# Designing a nanobody against the ribonuclease P protein

The target is the protein component of ribonuclease P, the enzyme that trims the 5′ ends of precursor tRNAs.

Target sequence: MTPPETPTSGTATQGTESPAVSVCLDVMKKRSDFLAAARARKQGTKAMMVQARKRRATESVDPDVIRIGYTCSKKVGNAVARNRAKRRMREVARLVLPKVGKPGWDYVLIGRRDETAVRDFVSLQGDLKYALKKLHSDG

Starting nanobody: EVQLVESGGGLVQAGGSLRLFCAASGFTDTIATDAWLRQAPGKRREWVALIRGSGTIFYADSVKDRFTISRDNAKNTVSLQMNSLKPEDTAIYFCARRLSLFSRLWGQGTQVTVSS

The two are predicted to dock like this:
Amino acid sequence: MTPPETPTSGTATQGTESPAVSVCLDVMKKRSDFLAAARARKQGTKAMMVQARKRRATESVDPDVIRIGYTCSKKVGNAVARNRAKRRMREVARLVLPKVGKPGWDYVLIGRRDETAVRDFVSLQGDLKYALKKLHSDG
Amino acid sequence: EVQLVESGGGLVQAGGSLRLFCAASGFTDTIATDAWLRQAPGKRREWVALIRGSGTIFYADSVKDRFTISRDNAKNTVSLQMNSLKPEDTAIYFCARRLSLFSRLWGQGTQVTVSS
């Protein structure tokens, strides 16, 4: 059995013939987008806090795109600790969001002290899947 | 083999109209989420209009009330009617179709040039 190839976040190449397929997952960078997510619904897990919001039709963002942001509280530690936590969250998101993310939603993963950097990787994936199930189904 | 092929681009004067077409071929399912995007010289690609499989339609603010996206399921085509064109609308226009939760297929694009 051949291992599945991990999707690469890509930008369509303008004016060239390939590639014809690109990933619909963008990384959030603007402070205002993080603030909007922070005001929305959230779900804590052992190793991360997850914020999620469905973008409104009036926003000027491609409604087919899933956006993902990564951040850490100051409690996670110094820059090395925060970068390690973010790296792990990026890897988990790369595996989980293409399967369970929803077009037109923003997600922010927030690293936790002592847990994000060391939690078993399969368990970390489970944490994200659990959080998204709760956040998508919440009435 | 699945493909998207754009057509209908060209040169048009400001205030004019143009209709773009996107022909989808090789798909077994004609109900999909389709979009038009554009890229002007030196600019990032931007989303223009989108129609979901459900029929729900979205437009970018810059084109709202001037552009109309529509889909003909029998012909497996998506079109973009562009009215009241401005020089700022000059760009390569691409259609895109979502293949899965995480990927979209792109066409090669068609040039639209709006002269003043």

The target site includes a strand running from Ala20 toward Cys24, a loop carrying Asp62, Pro63 and Asp64, and a helix end and loop spanning Leu97 to Pro103. All structures and binding outcomes here come from computation, not measurement. Residues are numbered sequentially along each chain, without an antibody numbering scheme. Each round makes substitutions in the best nanobody so far, called the working design.

Round 1. Problem: With Arg52 to Lys in CDR2 and Leu101 to Arg in CDR3, where does the variant stand against the starting design? Solution: Ahead in predicted binding, and both substitutions are kept. Lys52 loses the hydrogen bond to the backbone of target Pro63. Where Leu101 rests against target Pro98 and Pro103, Arg101 lies along target Lys99, Val100, Gly101 and Pro103, hydrogen-bonding to the Lys99 and Gly101 backbones. Arginine plausibly suits the carbonyls exposed at a helix end, but the pose also shifts, and neither substitution can be credited alone.

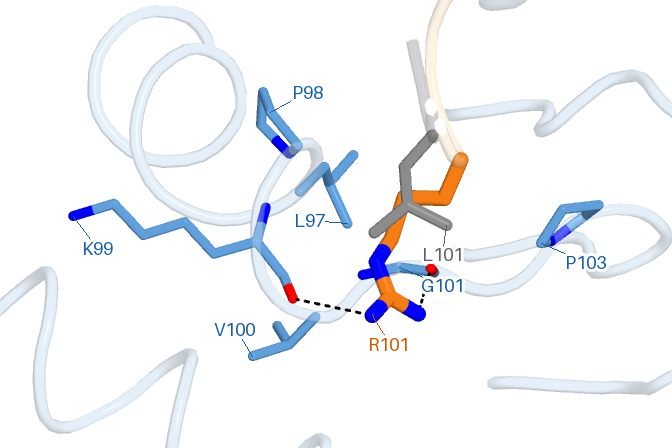
Leu101 to Arg near target Leu97 through Gly101, with the old side chain gray, the new one orange and target residues blue. Only one of the repeated predictions is pictured each time, with dashes for its possible hydrogen bonds; a bond that most other predictions lack is treated as absent in the text.

Round 2. Problem: Would Arg98 to Ile with Arg104 to Leu, both in CDR3, be a gain or a loss? Solution: A large predicted loss, with no reliable binding pose, so both arginines stay. Arg98 forms a salt bridge with target Asp64, and Arg104 with target Asp62. Hydrocarbon side chains cannot replace that charge pairing, which probably explains the result.

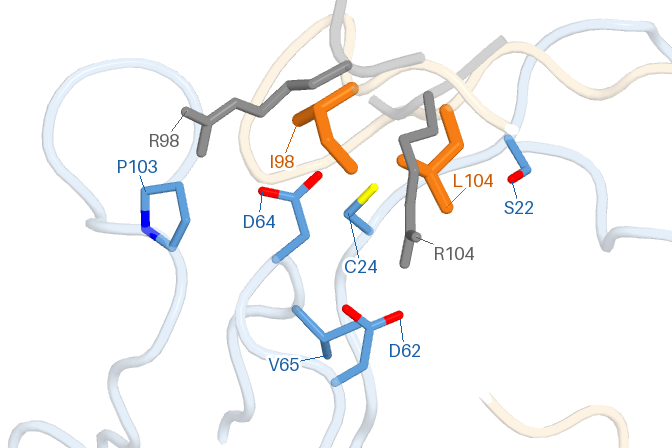
Arg98 to Ile and Arg104 to Leu, overlaid on the earlier pose near target Asp62 and Asp64.

Round 3. Problem: Imagine the working design with Arg101 to Leu and Arg104 to Tyr. How would its affinity compare? Solution: Predicted affinity is far lower, and the pair is discarded. No dependable complex emerges. Leucine cannot make Arg101's hydrogen bonds to the target backbone, nor tyrosine the salt bridge to target Asp62, though their effects are not separated here.

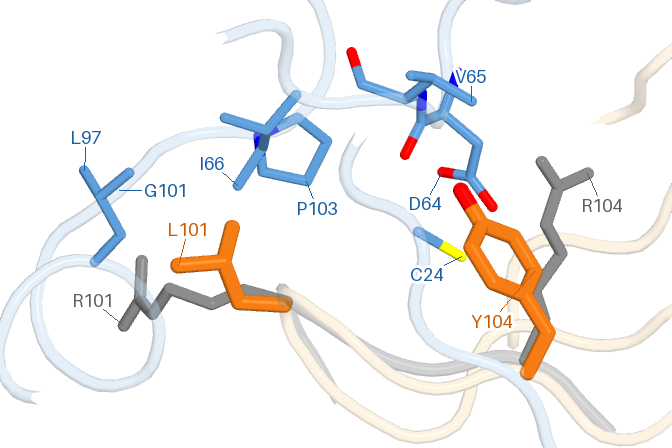
Arg101 to Leu and Arg104 to Tyr, overlaid on the earlier pose near target Asp64 and Gly101.

Round 4. Problem: Is Phe102 to Trp, in CDR3, deleterious to binding? Solution: No, it is predicted to be neutral, and Phe102 stays. Both residues touch target Val23 and Pro98 and pair backbones with target Cys24. Tryptophan gives up target Leu25, Ile66 and Leu97 but hydrogen-bonds to the Pro98 backbone, perhaps an even trade.

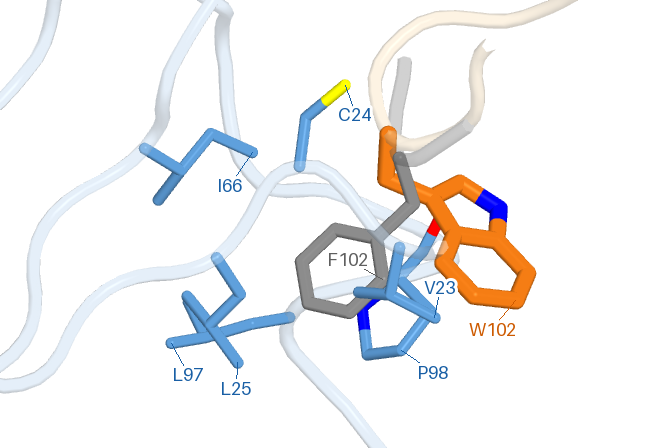
Phe102 to Trp among target Val23, Cys24, Ile66 and Pro98.

Round 5. Problem: Where does Arg104 to Gly stand relative to the working design? Solution: Far behind in predicted binding, so it is dropped. Arg104 pairs backbones with target Ser22, lies against target Cys24 and Asp64, and bridges to target Asp62. Glycine yields no trustworthy pose, probably because it removes the side-chain contacts, and perhaps also because it loosens the backbone.

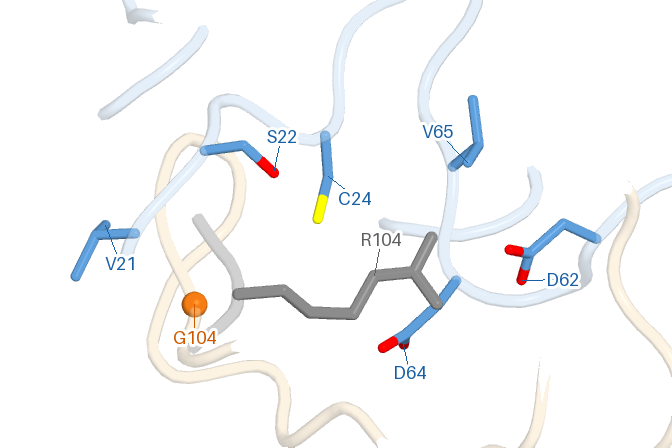
Arg104 to Gly, overlaid on the earlier pose near target Ser22, Asp62 and Asp64.

Round 6. Problem: Would Phe102 to Ile be a gain or a loss? Solution: A predicted gain, and Ile102 joins the working design. It keeps the backbone bond to target Cys24 and the contact with target Pro98, but loses the ring's other hydrophobic contacts. Binder Arg101 also stops packing against target Gly101. These contacts do not explain the gain, though a β-branched residue may favor the extended backbone that pairs with the target.

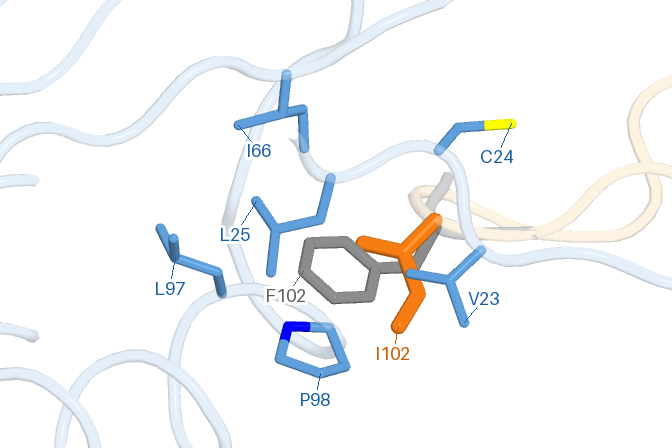
Phe102 to Ile among target Val23, Cys24, Leu97 and Pro98.

Round 7. Problem: Imagine changing only Leu99 to Tyr, in CDR3. How would affinity compare? Solution: Computed affinity is roughly unchanged, and Leu99 stays. Either side chain leans on target Val21, suggesting room for different bulky residues. Elsewhere, binder Asp61 gains contact with target Ser60, while binder Arg98 and Trp106 lose packing against target Asp64 and Ser22, respectively.

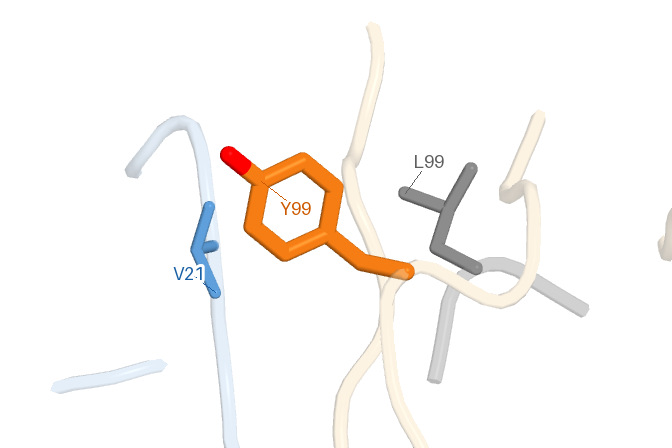
Leu99 to Tyr beside target Val21.

Round 8. Problem: Is Leu105 to Val, in CDR3, deleterious? Solution: No, it is modelled as neutral, and Leu105 stays. Leucine only grazes target Ala20 and Val21, whereas valine sits against target Pro19 and Val21. The closer contact apparently adds little.

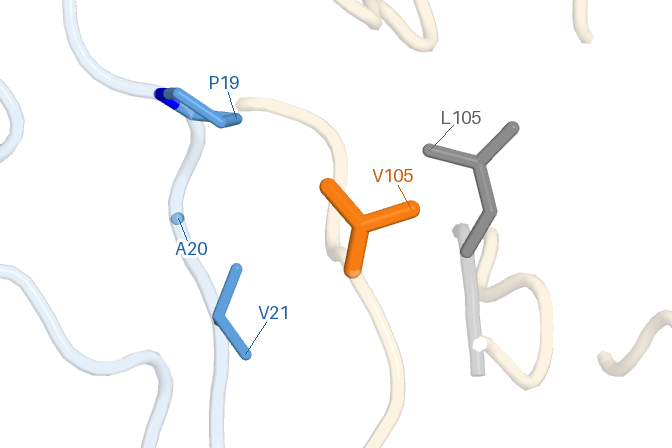
Leu105 to Val beside target Pro19, Ala20 and Val21.

Round 9. Problem: Where does Arg104 to Phe leave the binder? Solution: Far behind the working design in predicted binding, so Arg104 stays. The arginine now forms salt bridges with both target Asp62 and Asp64. Phenylalanine gives no convincing pose, suggesting that bulk cannot stand in for charge.

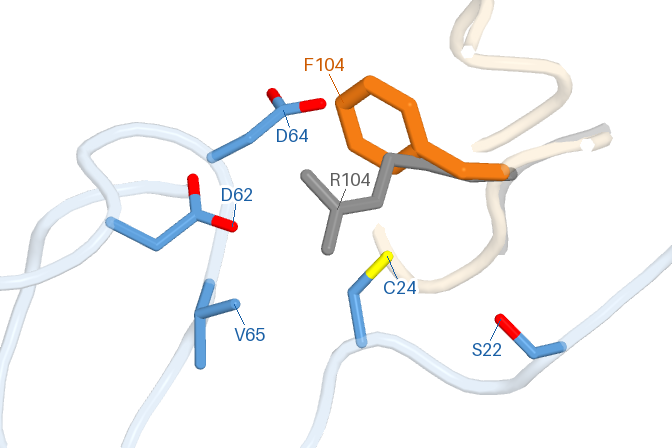
Arg104 to Phe, overlaid on the earlier pose near target Asp62 and Asp64.

Round 10. Problem: Would Arg98 to Met with Arg101 to Tyr be a gain or a loss? Solution: A large computed loss, and neither is kept. The binder cannot be placed reliably. Methionine cannot form Arg98's salt bridge to target Asp64, and tyrosine may not reproduce Arg101's hydrogen bonds to target Lys99 and Gly101. Either or both could be responsible.

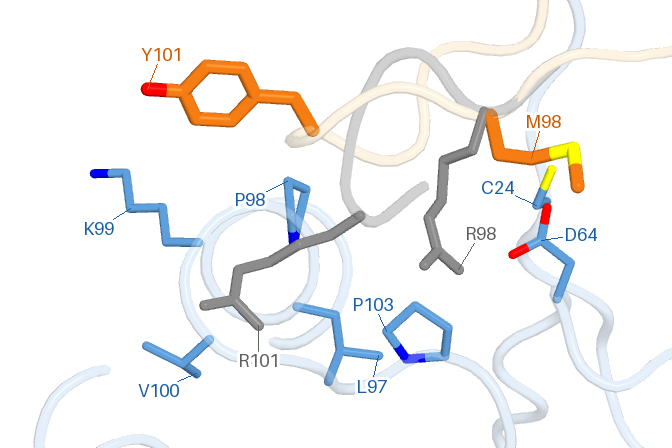
Arg98 to Met and Arg101 to Tyr, overlaid on the earlier pose near target Asp64 and Lys99.

Round 11. Problem: Imagine Arg104 to Leu on its own. How would affinity compare? Solution: Expected affinity is far lower, and the substitution is rejected. Leucine offers no charge to target Asp62 and Asp64, and the pose is again uncertain. Since this change suffices for a large loss, round 2 reveals little about binder Ile98.

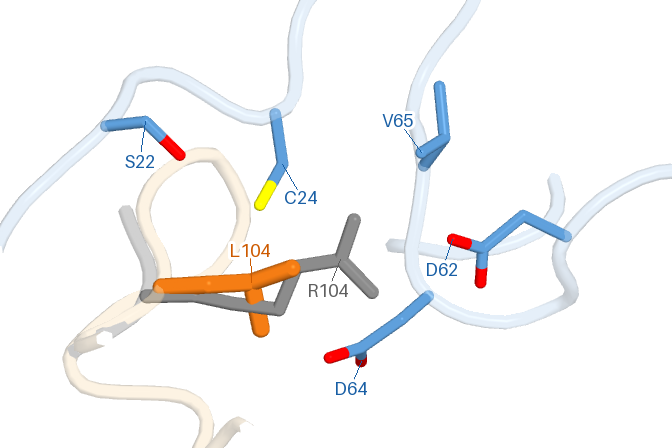
Arg104 to Leu, overlaid on the earlier pose near target Cys24, Asp62 and Asp64.

Round 12. Problem: Is Arg104 to Asn deleterious? Solution: Yes, severely so in the prediction, and it is dropped. No credible complex results. Asparagine can donate hydrogen bonds but is short and neutral, so polarity alone seems unable to replace the salt bridges to the target's aspartates.

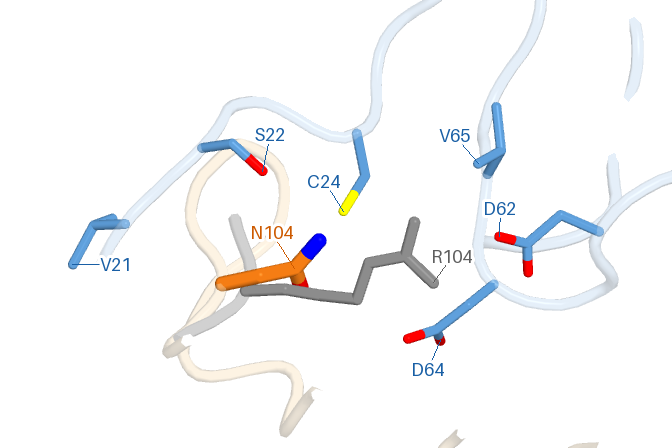
Arg104 to Asn, overlaid on the earlier pose near target Ser22, Asp62 and Asp64.

Round 13. Problem: Where does Thr33 to Ser, in CDR1, stand relative to the working design? Solution: Ahead in predicted binding, and Ser33 is carried forward. Threonine only brushes target Asp64, whereas serine hydrogen-bonds to it. Losing the methyl group may free the hydroxyl to face the carboxylate. Binder Asp61 also gains contact with target Ser60.

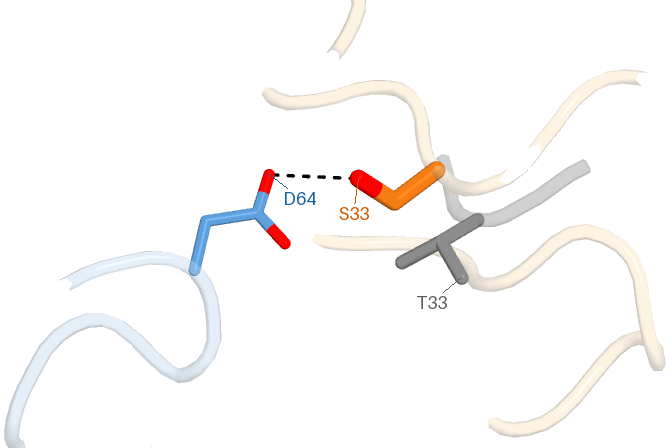
Thr33 to Ser beside target Asp64.

Round 14. Problem: Would Leu99 to Met be a gain or a loss? Solution: Neither, as modelled, so Leu99 stays. Methionine loses steady contact with target Val21, but other shifts may compensate. Binder Ile102 reaches target Ile66, and binder Trp106 packs against target Ala20 and Val21 instead of Ser22.

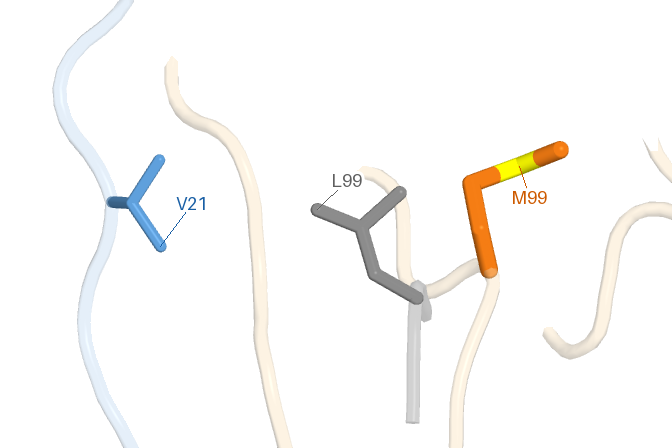
Leu99 to Met beside target Val21.

Round 15. Problem: Imagine a version differing only by Arg104 to Trp. How would its affinity compare? Solution: Predicted affinity is far lower, and Arg104 stays. The variant has no reliable pose. Like the other replacements here, tryptophan lacks the positive charge that target Asp62 and Asp64 appear to require.

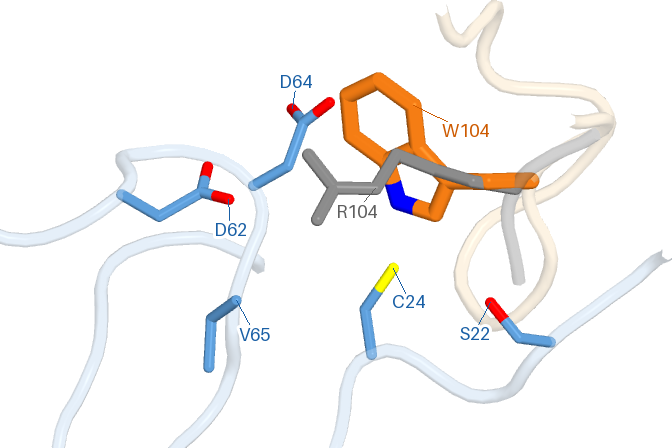
Arg104 to Trp, overlaid on the earlier pose near target Asp62 and Asp64.

Round 16. Problem: Is Arg101 to Glu deleterious? Solution: Yes, predicted binding is weaker, and Arg101 stays. Glutamate touches only target Pro103, giving up the packing along target Pro98 through Val100 and the hydrogen bonds to target Lys99 and Gly101. A likely reason is that a carboxylate cannot donate hydrogen bonds to backbone carbonyls. Binder Arg98 also loses packing against target Asp64.

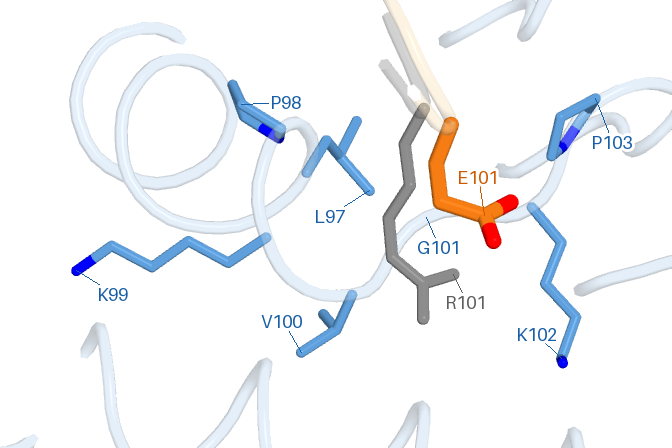
Arg101 to Glu beside target Leu97 through Pro103.

Round 17. Problem: Where does Leu99 to Ser stand against the working design? Solution: Far behind in computed binding, so Leu99 stays. Leucine rests on target Val21, while serine leaves the pose unresolved. That contact alone cannot explain the drop, since methionine loses it harmlessly. A bulky, largely nonpolar residue may instead help CDR3 hold its shape.

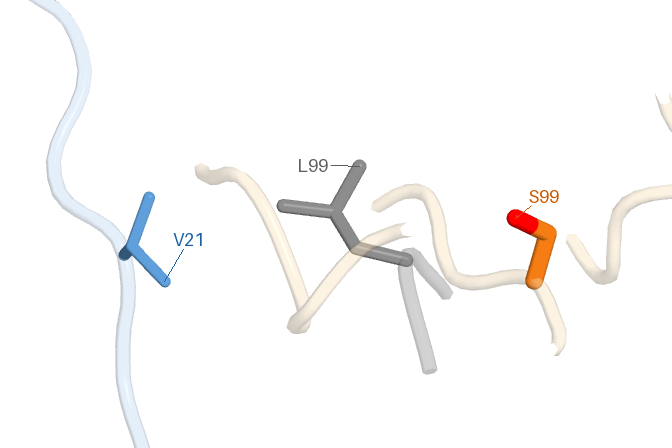
Leu99 to Ser, overlaid on the earlier pose near target Val21.

The best design overall comes from round 13 and carries Thr33 to Ser, Arg52 to Lys, Leu101 to Arg and Phe102 to Ile. It is predicted to bind far better than the starting nanobody, with a confidently modelled interface.

Final sequence: EVQLVESGGGLVQAGGSLRLFCAASGFTDTIASDAWLRQAPGKRREWVALIKGSGTIFYADSVKDRFTISRDNAKNTVSLQMNSLKPEDTAIYFCARRLSRISRLWGQGTQVTVSS

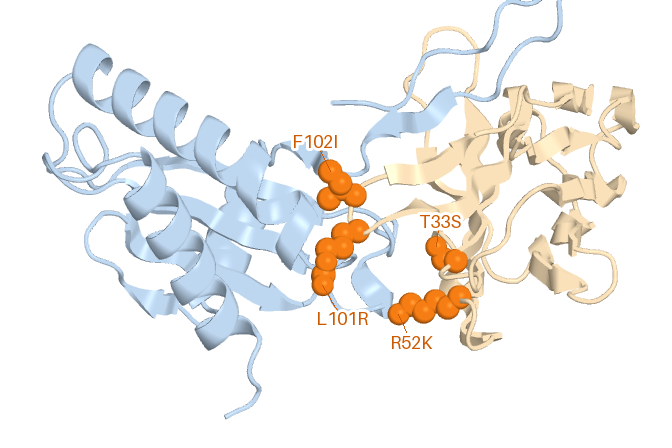
The final complex, with the target pale blue, the binder pale orange and side chains that differ from the start as orange spheres.

At the target's acidic loop, the predictions favor positive charge and a small hydrogen-bond donor. Binder Arg104 pairs with target Asp62 and Asp64, while binder Arg98 and Ser33 also engage Asp64. The evidence is strongest for Arg104, since Arg98 is never changed alone. Binder Trp47, Leu50 and Phe58 supply nonpolar packing around target Pro63, though they are untested.

Along the target strand, binder Ile102, Arg104 and Trp106 pair backbones with target Cys24, Ser22 and Ala20, respectively. The predictions favor isoleucine over the aromatics tried at binder position 102, arginine at 101 to meet the target's helix end, and a bulky residue at 99, while 105 accepts leucine or valine. They argue against serine at 99, glutamate at 101 and, above all, an uncharged residue at 104.